# Mutating a minibinder against TilS

The surface this binder covered on TilS, the tRNA lysidine(34) synthetase of Enterobacteriaceae, comprised a helix, the exposed edge of a neighbouring β-sheet and the loops around them. The 64-residue minibinder laid its first helix and third strand across that patch. All structures and binding outcomes here were computed, and none came from an assay.

Target sequence, possibly a single domain: GLAALNAPMPSRATLQRIWDEVAQSREDAAPRLKCGDYEARRYQGRLWWVRARQGQRQTVLAWPDPHVALPLPESLGCLRFGESGDTMRPPRPGETISVRFSAPGMLYIVGRDRGRTLKKLWQELQVPPWQREITPILFYDEQPICAPGLFITREGQAQNEPGWRLAWHKEHNDD

Starting binder: MKFSDLSEKVKDKLLYVFNNVDKLGDGELLLIDDKTDYKFILQISNNEEDPDKPPIIIEAKKKQ

The two are predicted to dock like this:
């Protein structure tokens, strides 16, 4: 359970602050109030009580052996190539595999006609702002390939070949 | 409306939910406030399969 381990629970005074400063704010103010391991956010006209996570926007993780699961920071679990998840092309000879939490420029994804920035894509997929910086994106060299469960780029699309399947296994062990 | 405008019953229930979400099942809770024109819809999640799913989401709606 959420409360039994390490997370401080809000006092009545803290709850009043959550309500008055976050729940009653204008949506464009992007309010946030952290309380222990959790934080209050406002999004789409609602108050969201979510686990606070350090954003990973500048993190780059090398994945030198794709047969071994890649652990993710901040208790985000791991990525694994295996028998479940999104299907994409295998890396070509000489391509290096990495995982990042952002992608520059225009993205061209399977199922859409036009390119769009990652920010626009997150909006279209209804990914809340606090989840964007902790969502892993697979890269081959400098090319974004896949955000597990969310999108596959045209560069990552398997064509006349057996694909590789990528899954994001989230874990509870650090809560 | 400010937190102080809410009825004590609603304030107490909100505090209870925030401090006891792990003991509440997944679901939706409706709080109707006797002092304001508002009702509050709380979505509560104790989802062990996705620890990043928000435990509490709250929407305020006018009663009418």
């Amino acid at each position: 359970g959420l409360a039994a381990l390490n997370a401080p629970m809000p006092s009545r005074a803290t709850l009043q602050r959550i309500w008055d400063e976050v729940a009653q704010s204008r949506e464009d103010a992007a309010p946030r109030l952290k309380c222990g391991d959790y934080e209050a956010r406002r999004y789409q006209g609602r108050l969201w009580w979510v686990r606070a996570r350090q954003g990973q926007r500048q993190t780059v993780l090398a994945w030198p052996d794709p047969h071994v699961a890649l652990p993710l920071p901040e208790s985000l679990g791991c990525l694994r190539f295996g028998e479940s998840g999104d299907t994409m092309r295998p890396p070509r000879p000489g391509e290096t595999i990495s995982v990042r939490f952002s992608a520059p420029g225009m993205l061209y994804i399977v199922g859409r006609d036009r390119g769009r920035t990652l920010k626009k894509l997150w909006q279209e997929l209804q990914v809340p702002p606090w989840q964007r910086e902790i969502t892993p994106i697979l890269f081959y060299d400098e090319q974004p390939i896949c955000a597990p469960g969310l999108f596959i780029t045209r560069e990552g699309q398997a064509q006349n070949e057996p694909g590789w399947r990528l899954a994001w296994h989230k874990e509870h062990n650090d809560d | 409306m400010k937190f102080s405008d809410l009825s004590e019953k609603v304030k107490d229930k909100l505090l209870y939910v925030f401090n006891n979400v792990d003991k509440l099942g997944d679901g939706e809770l409706l709080l109707i406030d006797d002092k304001t024109d508002y009702k509050f819809i709380l979505q509560i999640s104790n989802n062990e399969e996705d620890p990043d799913k928000p435990p509490i989401i709250i929407e305020a709606k006018k009663k009418q």

Each variant was built on, and compared with, the best design so far, called the incumbent. Residues belong to the binder unless marked as the target's.

## 1. E49->R

E49 sat in the loop before the third strand and only grazed target H172. With arginine there, predicted affinity was essentially unchanged, so the starting design stayed. R49 rested against target H172, and D52 picked up a salt bridge to target K170. Charge at this peripheral position apparently mattered little.

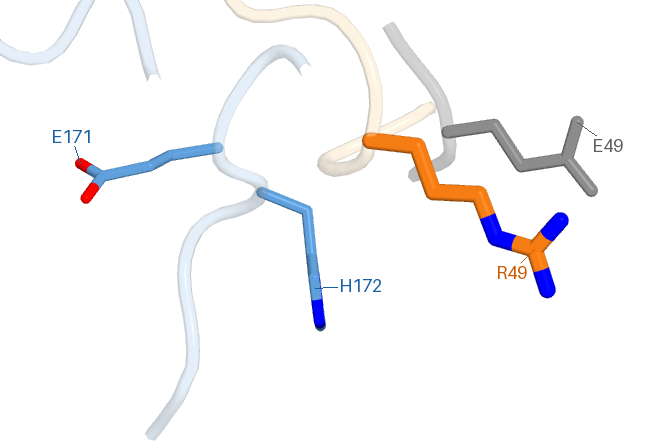
E49->R beside target E171 and H172, with the old side chain gray, the new one orange and target residues blue. Each close-up shows one of several predicted models, with close polar atoms joined by dashes; a bond that most other predictions lack is treated as absent in the text.

## 2. K11->R/L14->V/I56->V/I58->E

In the helix, K11 lay against the like-charged target R12, and L14 touched target W19. In the strand, I56 and I58 paired with target W49 and L47, respectively, through backbone hydrogen bonds and side-chain packing.

The variant scored far below the incumbent and could not be placed reliably on the target. I suspect the charge introduced at 58, beside a leucine, although the shortened side chains at 14 and 56 could also have contributed.

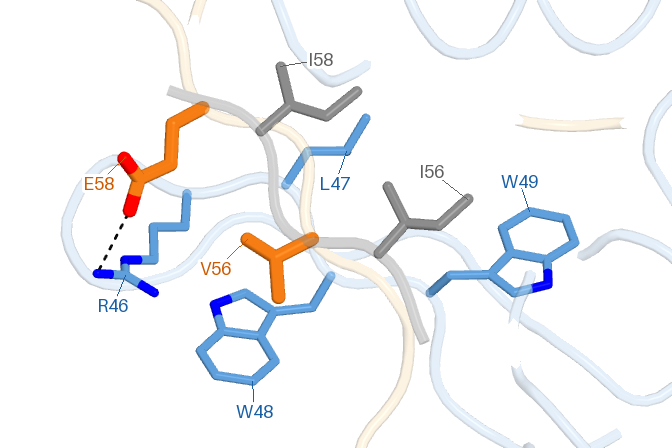
I56->V and I58->E with target R46, L47, W48 and W49.

## 3. L6->M/K9->E/E49->R/P55->A

L6 leaned on target W19, helix residue K9 had no lasting partner, and E49 skimmed target H172. P55, at the start of the third strand, touched target Y38 and W49.

The modelled interface improved, and all four mutations were carried forward. M6 kept the tryptophan contact, E9 remained unpartnered, and R49 formed a backbone hydrogen bond with target N173. A55 still touched target Y38 and gained a backbone hydrogen bond to target W49, while N47 bonded to target Y38 and R51. Alanine has the backbone NH that proline lacks, so extended strand pairing is a plausible explanation, but that mutation was not isolated.

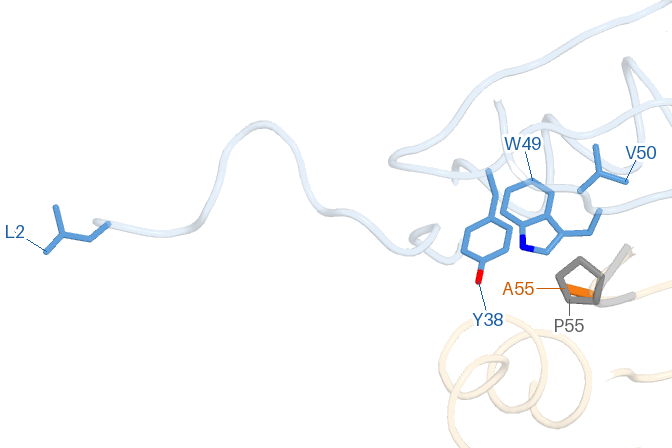
P55->A among target L2, Y38, W49 and V50.

## 4. E48->V

Loop residue E48 made a backbone hydrogen bond to target N173. Valine was predicted to be neutral and was not kept. It only brushed target Y38 and R51. P51 gained contacts with target L76, W168 and K170, while N47 lost its hydrogen bonds and D52 its salt bridge to target R53. The loop seems to have traded one arrangement for a comparable one.

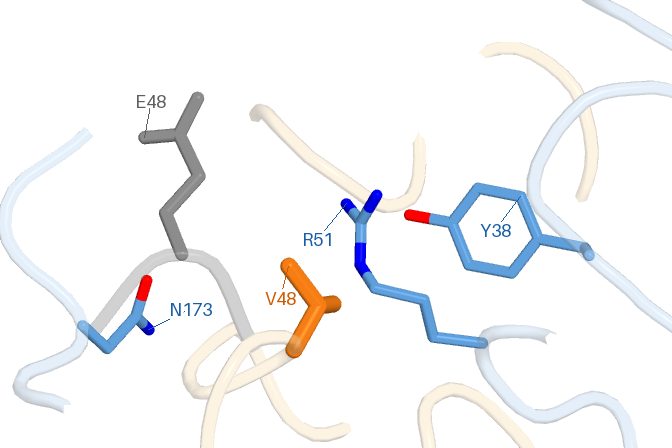
E48->V near target Y38, R51 and N173, with the old binder laid onto the new pose.

## 5. M6->L/F18->L/E48->P/R49->S

M6 touched target W19, and the ring of helix residue F18 spanned target P10, L15 and W49. E48 and R49 both hydrogen-bonded through their backbones to target N173.

Predicted affinity was lower, and the variant was dropped. L6 still met target W19, while P48 and S49 lay against target R51 and H172. Of the phenylalanine's partners, L18 retained only target W49. Underfilling that hydrophobic patch is a likely cost, though a proline in the loop may also have hurt.

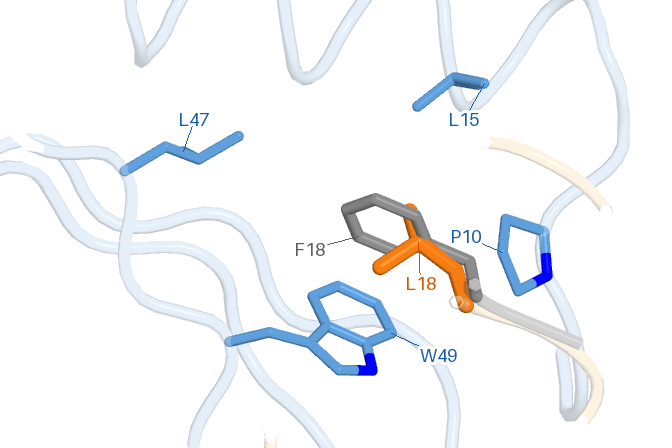
F18->L with target P10, L15, L47 and W49.

## 6. F3->Q

F3, in the N-terminal loop, nestled against L15, Q16 and W19 of the target helix, with a backbone hydrogen bond to target D20. This single mutation was predicted to be severely deleterious, leaving no dependable binding pose. Glutamine could in principle make the same backbone bond, which points to the nonpolar ring as an anchor.

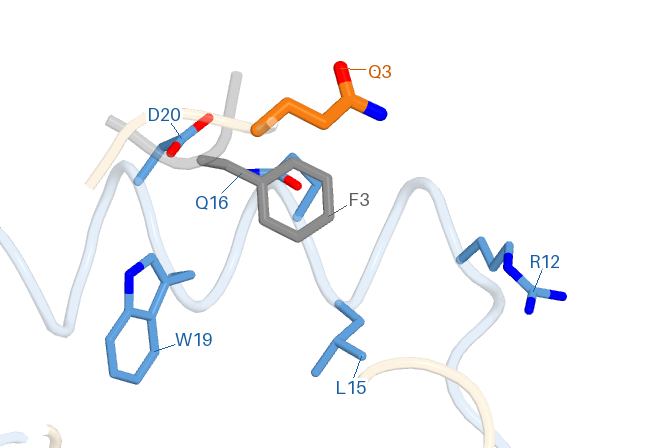
F3->Q beside target R12, L15, Q16, W19 and D20.

## 7. D52->N

D52, in the loop before the third strand, formed a salt bridge with target R53. The asparagine variant scored level with the incumbent, which stayed. N52 instead touched target W168 and made a backbone hydrogen bond to target Q131. The salt bridge was evidently replaceable, perhaps because these new contacts offset its loss.

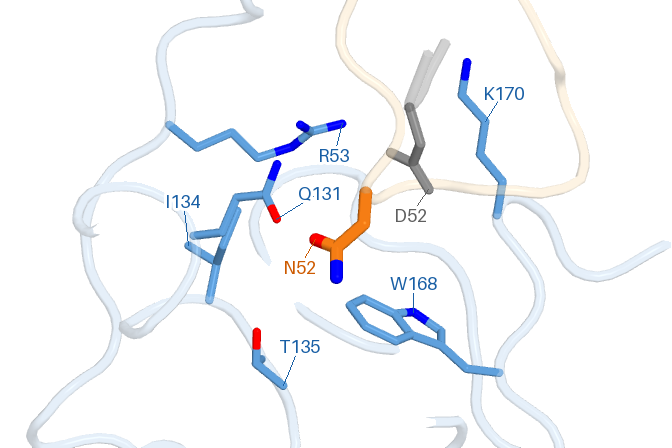
D52->N with target R53, Q131, I134, T135, W168 and K170.

## 8. N19->M

From the helix, N19 touched target M9 and hydrogen-bonded to the backbone of target P10. Methionine was predicted to be harmless but no help, and was not adopted. It made only glancing contact with either residue, while D52 gained bonds to target Q131 and K170. The asparagine's hydrogen bond therefore looked dispensable.

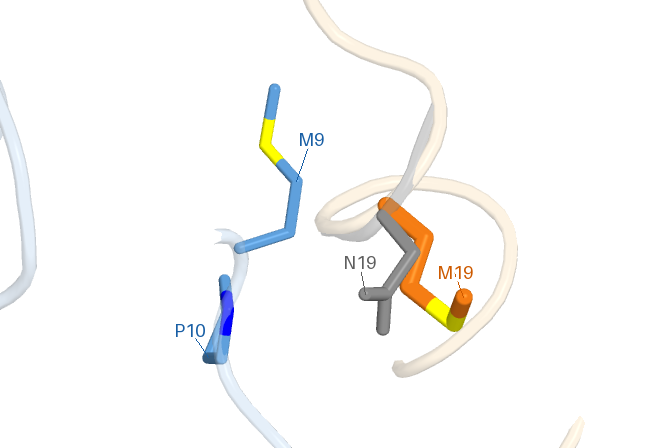
N19->M next to target M9 and P10.

## 9. L14->G/L15->Y/F18->W/I56->L

L14 grazed target L15, and the binder's own L15 lay against target R12 and L15. F18 covered target P10, L15 and W49, and I56 paired with target W49.

The modelled interface deteriorated sharply, to the point that no trustworthy pose emerged. Larger rings at 15 and 18 may have crowded the interface, glycine tends to destabilize helices, and leucine favors strands less than isoleucine does. Their effects could not be separated.

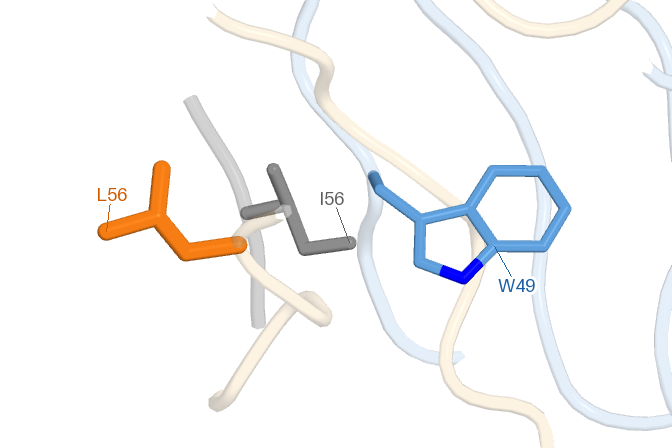
I56->L beside target W49, with the variant laid onto the earlier design's pose.

## 10. D52->E

This mutation lengthened the aspartate that paired with target R53 while keeping its charge. Predicted affinity hardly moved, and the incumbent remained. E52 bridged to target K170 instead, touched target W168 and bonded through its backbone to target Q131. As with asparagine, an exchange of partners seemed to bring no net gain.

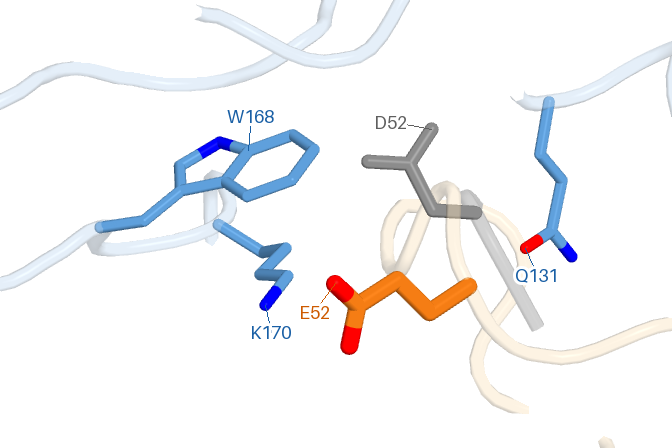
D52->E with target Q131, W168 and K170, the old binder laid onto the new pose.

## 11. I57->Y

I57, in the third strand, lay against target R46 and W48. The tyrosine variant scored far below the incumbent. Y57 touched the same residues, while elsewhere K2 lost target D20 and F18 and V21 made new contacts with target W49. Those contacts do not explain so large a drop, though the distant changes suggest that the bulky ring shifted the binder.

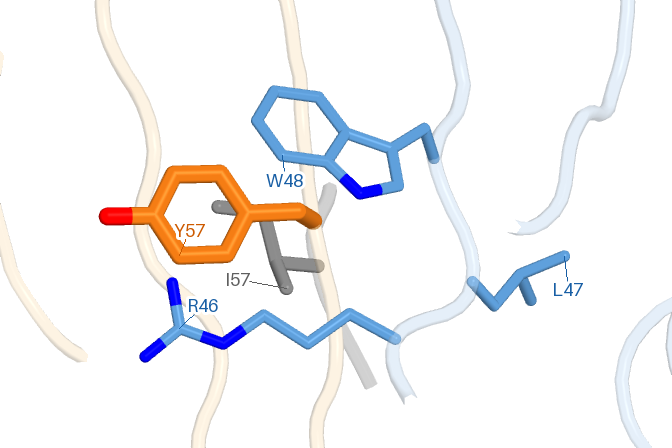
I57->Y against target R46, L47 and W48.

## 12. D52->L

Here the aspartate bridging to target R53 gave way to a nonpolar side chain. Leucine was predicted to be beneficial and joined the incumbent. L52 rested against target Q131 and W168, with a backbone hydrogen bond to the former. P51 bonded through its backbone to target R53, and both D50 and P51 touched target K170.

Asparagine and glutamate had also reached target Q131 and W168 without benefit. The difference was probably that leucine can cover the tryptophan without stripping water from a polar group of its own.

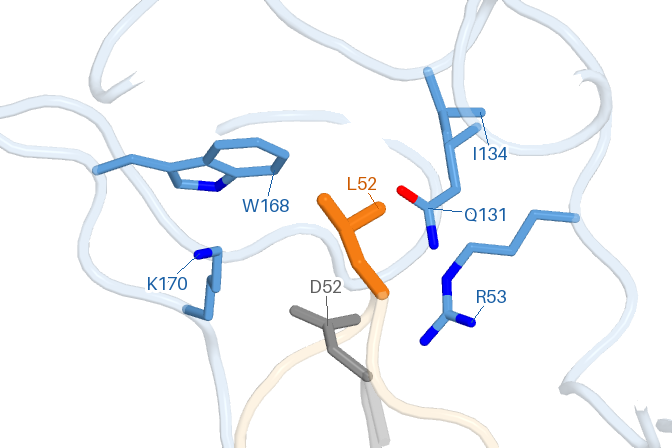
D52->L with target R53, Q131, I134, W168 and K170.

## 13. D50->H

Loop residue D50 rested on target K170. Histidine was predicted to be neutral and was not retained. H50 touched target W168, R49 gained a backbone hydrogen bond to target K170, and A55 lost contact with target Y38. An acid was apparently unnecessary here despite the nearby lysine.

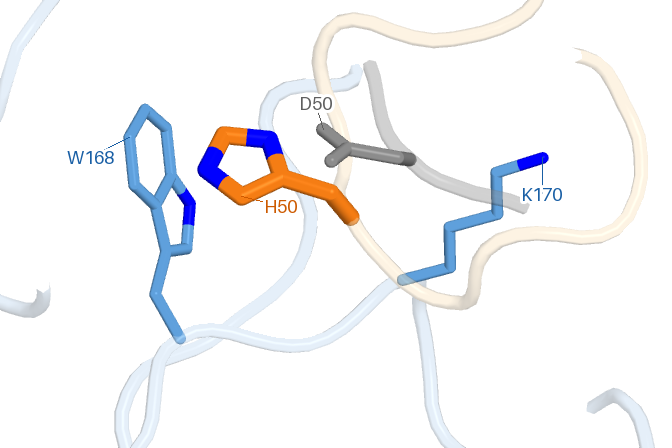
D50->H near target W168 and K170.

## 14. E48->V

In the leucine-bearing incumbent, E48 only skimmed target H172. The valine variant scored about the same, so the glutamate stayed. V48 made faint contact with target R51 and E171. Similar outcomes in two backgrounds suggested that this side chain contributed little.

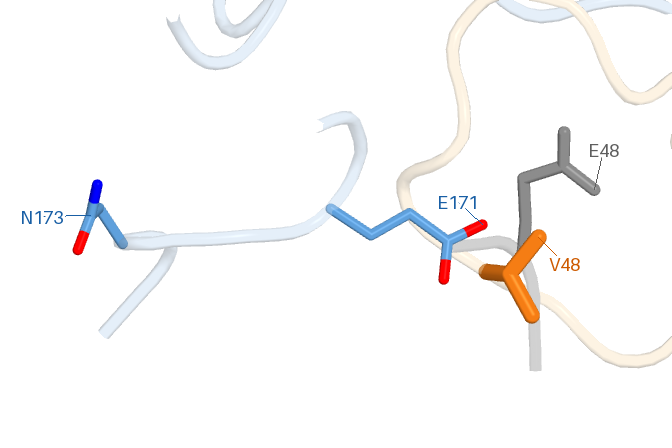
E48->V near target E171 and N173.

## 15. L14->F/P51->H/L52->E/A60->Y

L14 grazed target L15, and strand residue A60 touched target W19. P51 contacted target R53, L76 and K170, while L52 met target Q131 and W168.

The combination was predicted to be harmful and was discarded. Yet F14 and Y60 both touched target W19, Y60 hydrogen-bonded to target Q24, and H51 added target W168. E52 kept its backbone bond to target Q131 but no longer packed against it. Losing the leucine fits the earlier results at 52, though the new rings may share the blame.

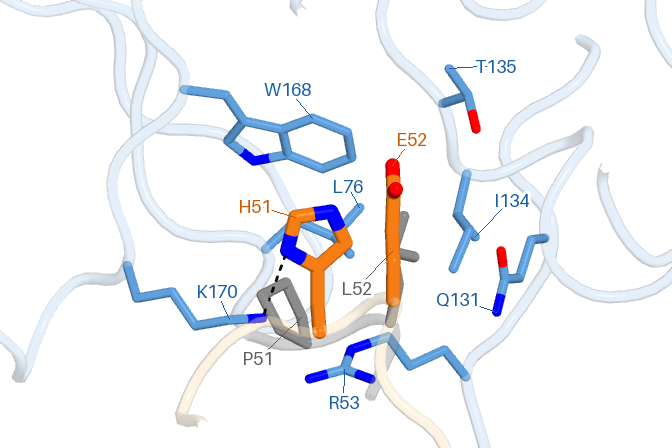
P51->H and L52->E with target R53, L76, Q131, I134, T135, W168 and K170.

## 16. D22->E/N47->P/R49->K/L52->N

Neither D22 in the helix nor N47 in the loop had a persistent partner. R49 touched target H172, and L52 lay against target Q131 and W168.

This variant scored below the incumbent and was set aside. E22 hydrogen-bonded to target Y38, P47 leaned on the same ring, and K49 brushed target K170. N52 touched target W168 and K170 and kept the backbone bond to target Q131. A polar residue at 52 was again a plausible cost, although not an isolated one.

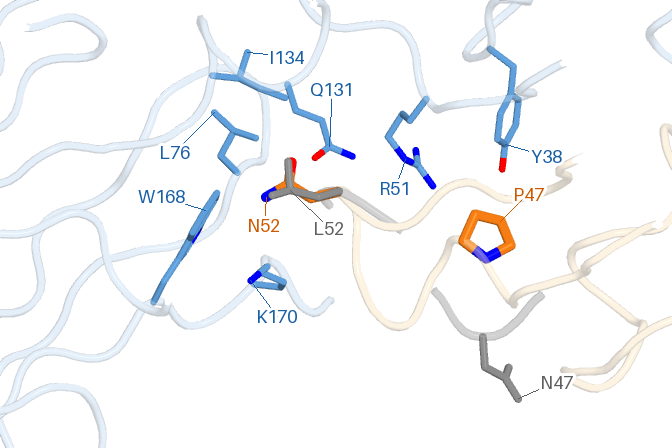
L52->N and N47->P with target Y38, R51, L76, Q131, I134, W168 and K170.

## 17. K2->L/D12->V/E48->Q/I57->S

K2 touched target D20, helix residue D12 formed a salt bridge with target R12, and E48 grazed target H172. I57 lay against target R46 and W48.

Predicted affinity was about equal, leaving the incumbent in place. L2 kept its neighbour, V12 gave up the salt bridge, and Q48 skimmed target K170. S57 retained the isoleucine's partners and added a hydrogen bond to target R46. Position 57 thus seemed to accept a small residue more readily than tyrosine, although the other mutations could have masked a cost.

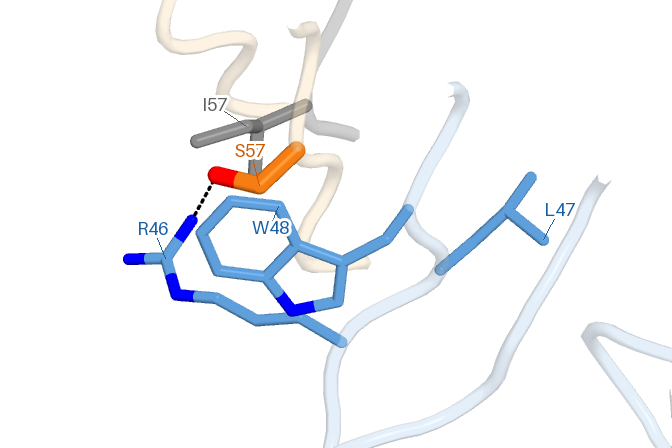
I57->S beside target R46, L47 and W48.

## 18. F18->K/N19->W/I56->G/I58->E

F18 covered target P10, L15 and W49, with N19 beside target M9 and P10. I56 paired with target W49, and I58 paired with target L47 while also touching target W19.

Predicted affinity was far lower, and the binder found no credible placement. Charges at 18 and 58 would face hydrophobic surface, and glycine at 56 would remove packing and loosen the strand. Any of these, or the bulk of the new tryptophan, could have been responsible.

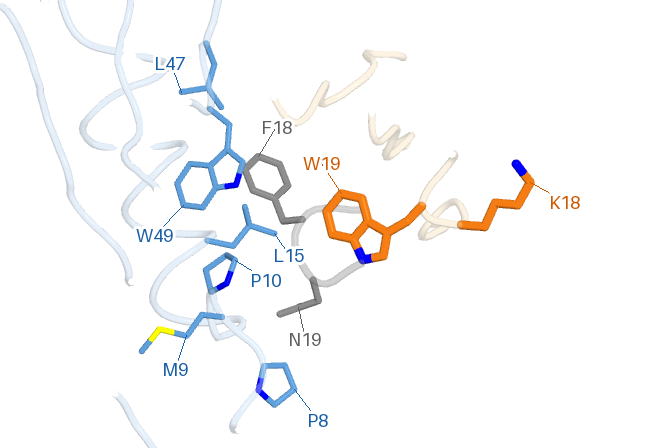
N19->W and F18->K with target P8, M9, P10, L15, L47 and W49, the variant laid onto the earlier design's pose.

## The best design and what the target favors

Variant 12 was the best overall, carrying L6->M/K9->E/E49->R/D52->L/P55->A. It scored above the starting design, and its interface was modelled with confidence.

Final binder: MKFSDMSEEVKDKLLYVFNNVDKLGDGELLLIDDKTDYKFILQISNNERDPLKPAIIIEAKKKQ

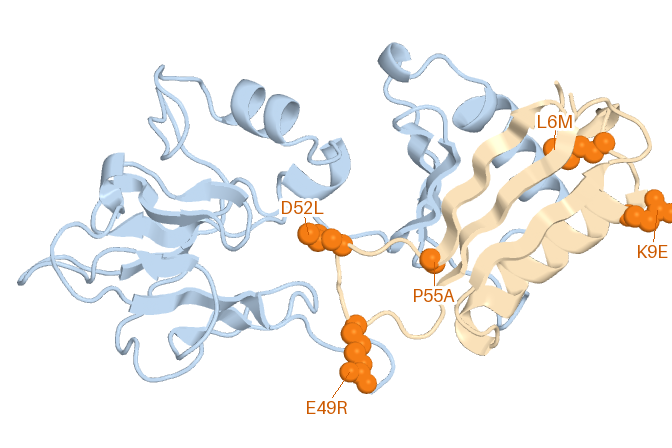
The whole final complex, with the target pale blue, the binder pale orange and side chains that differ from the start as orange spheres.

The predictions favor a hydrophobic core beside a paired strand. The clearest single-mutation evidence supports phenylalanine at binder position 3, against target L15, Q16 and W19, and leucine at 52, against target Q131 and W168. Combined mutations also point to phenylalanine at 18 and isoleucines at 56 and 58, covering target L15, W19, L47 and W49. Alanine at 55 probably helps by freeing a backbone NH for target W49.

Positions 19 and 48 to 50 tolerated single substitutions, and extra peripheral contacts often brought no predicted gain. The predictions argue against a polar residue at 3 or a bulky ring at 57 and, less directly, against charges at 18 or 58 and glycine in the helix or pairing strand.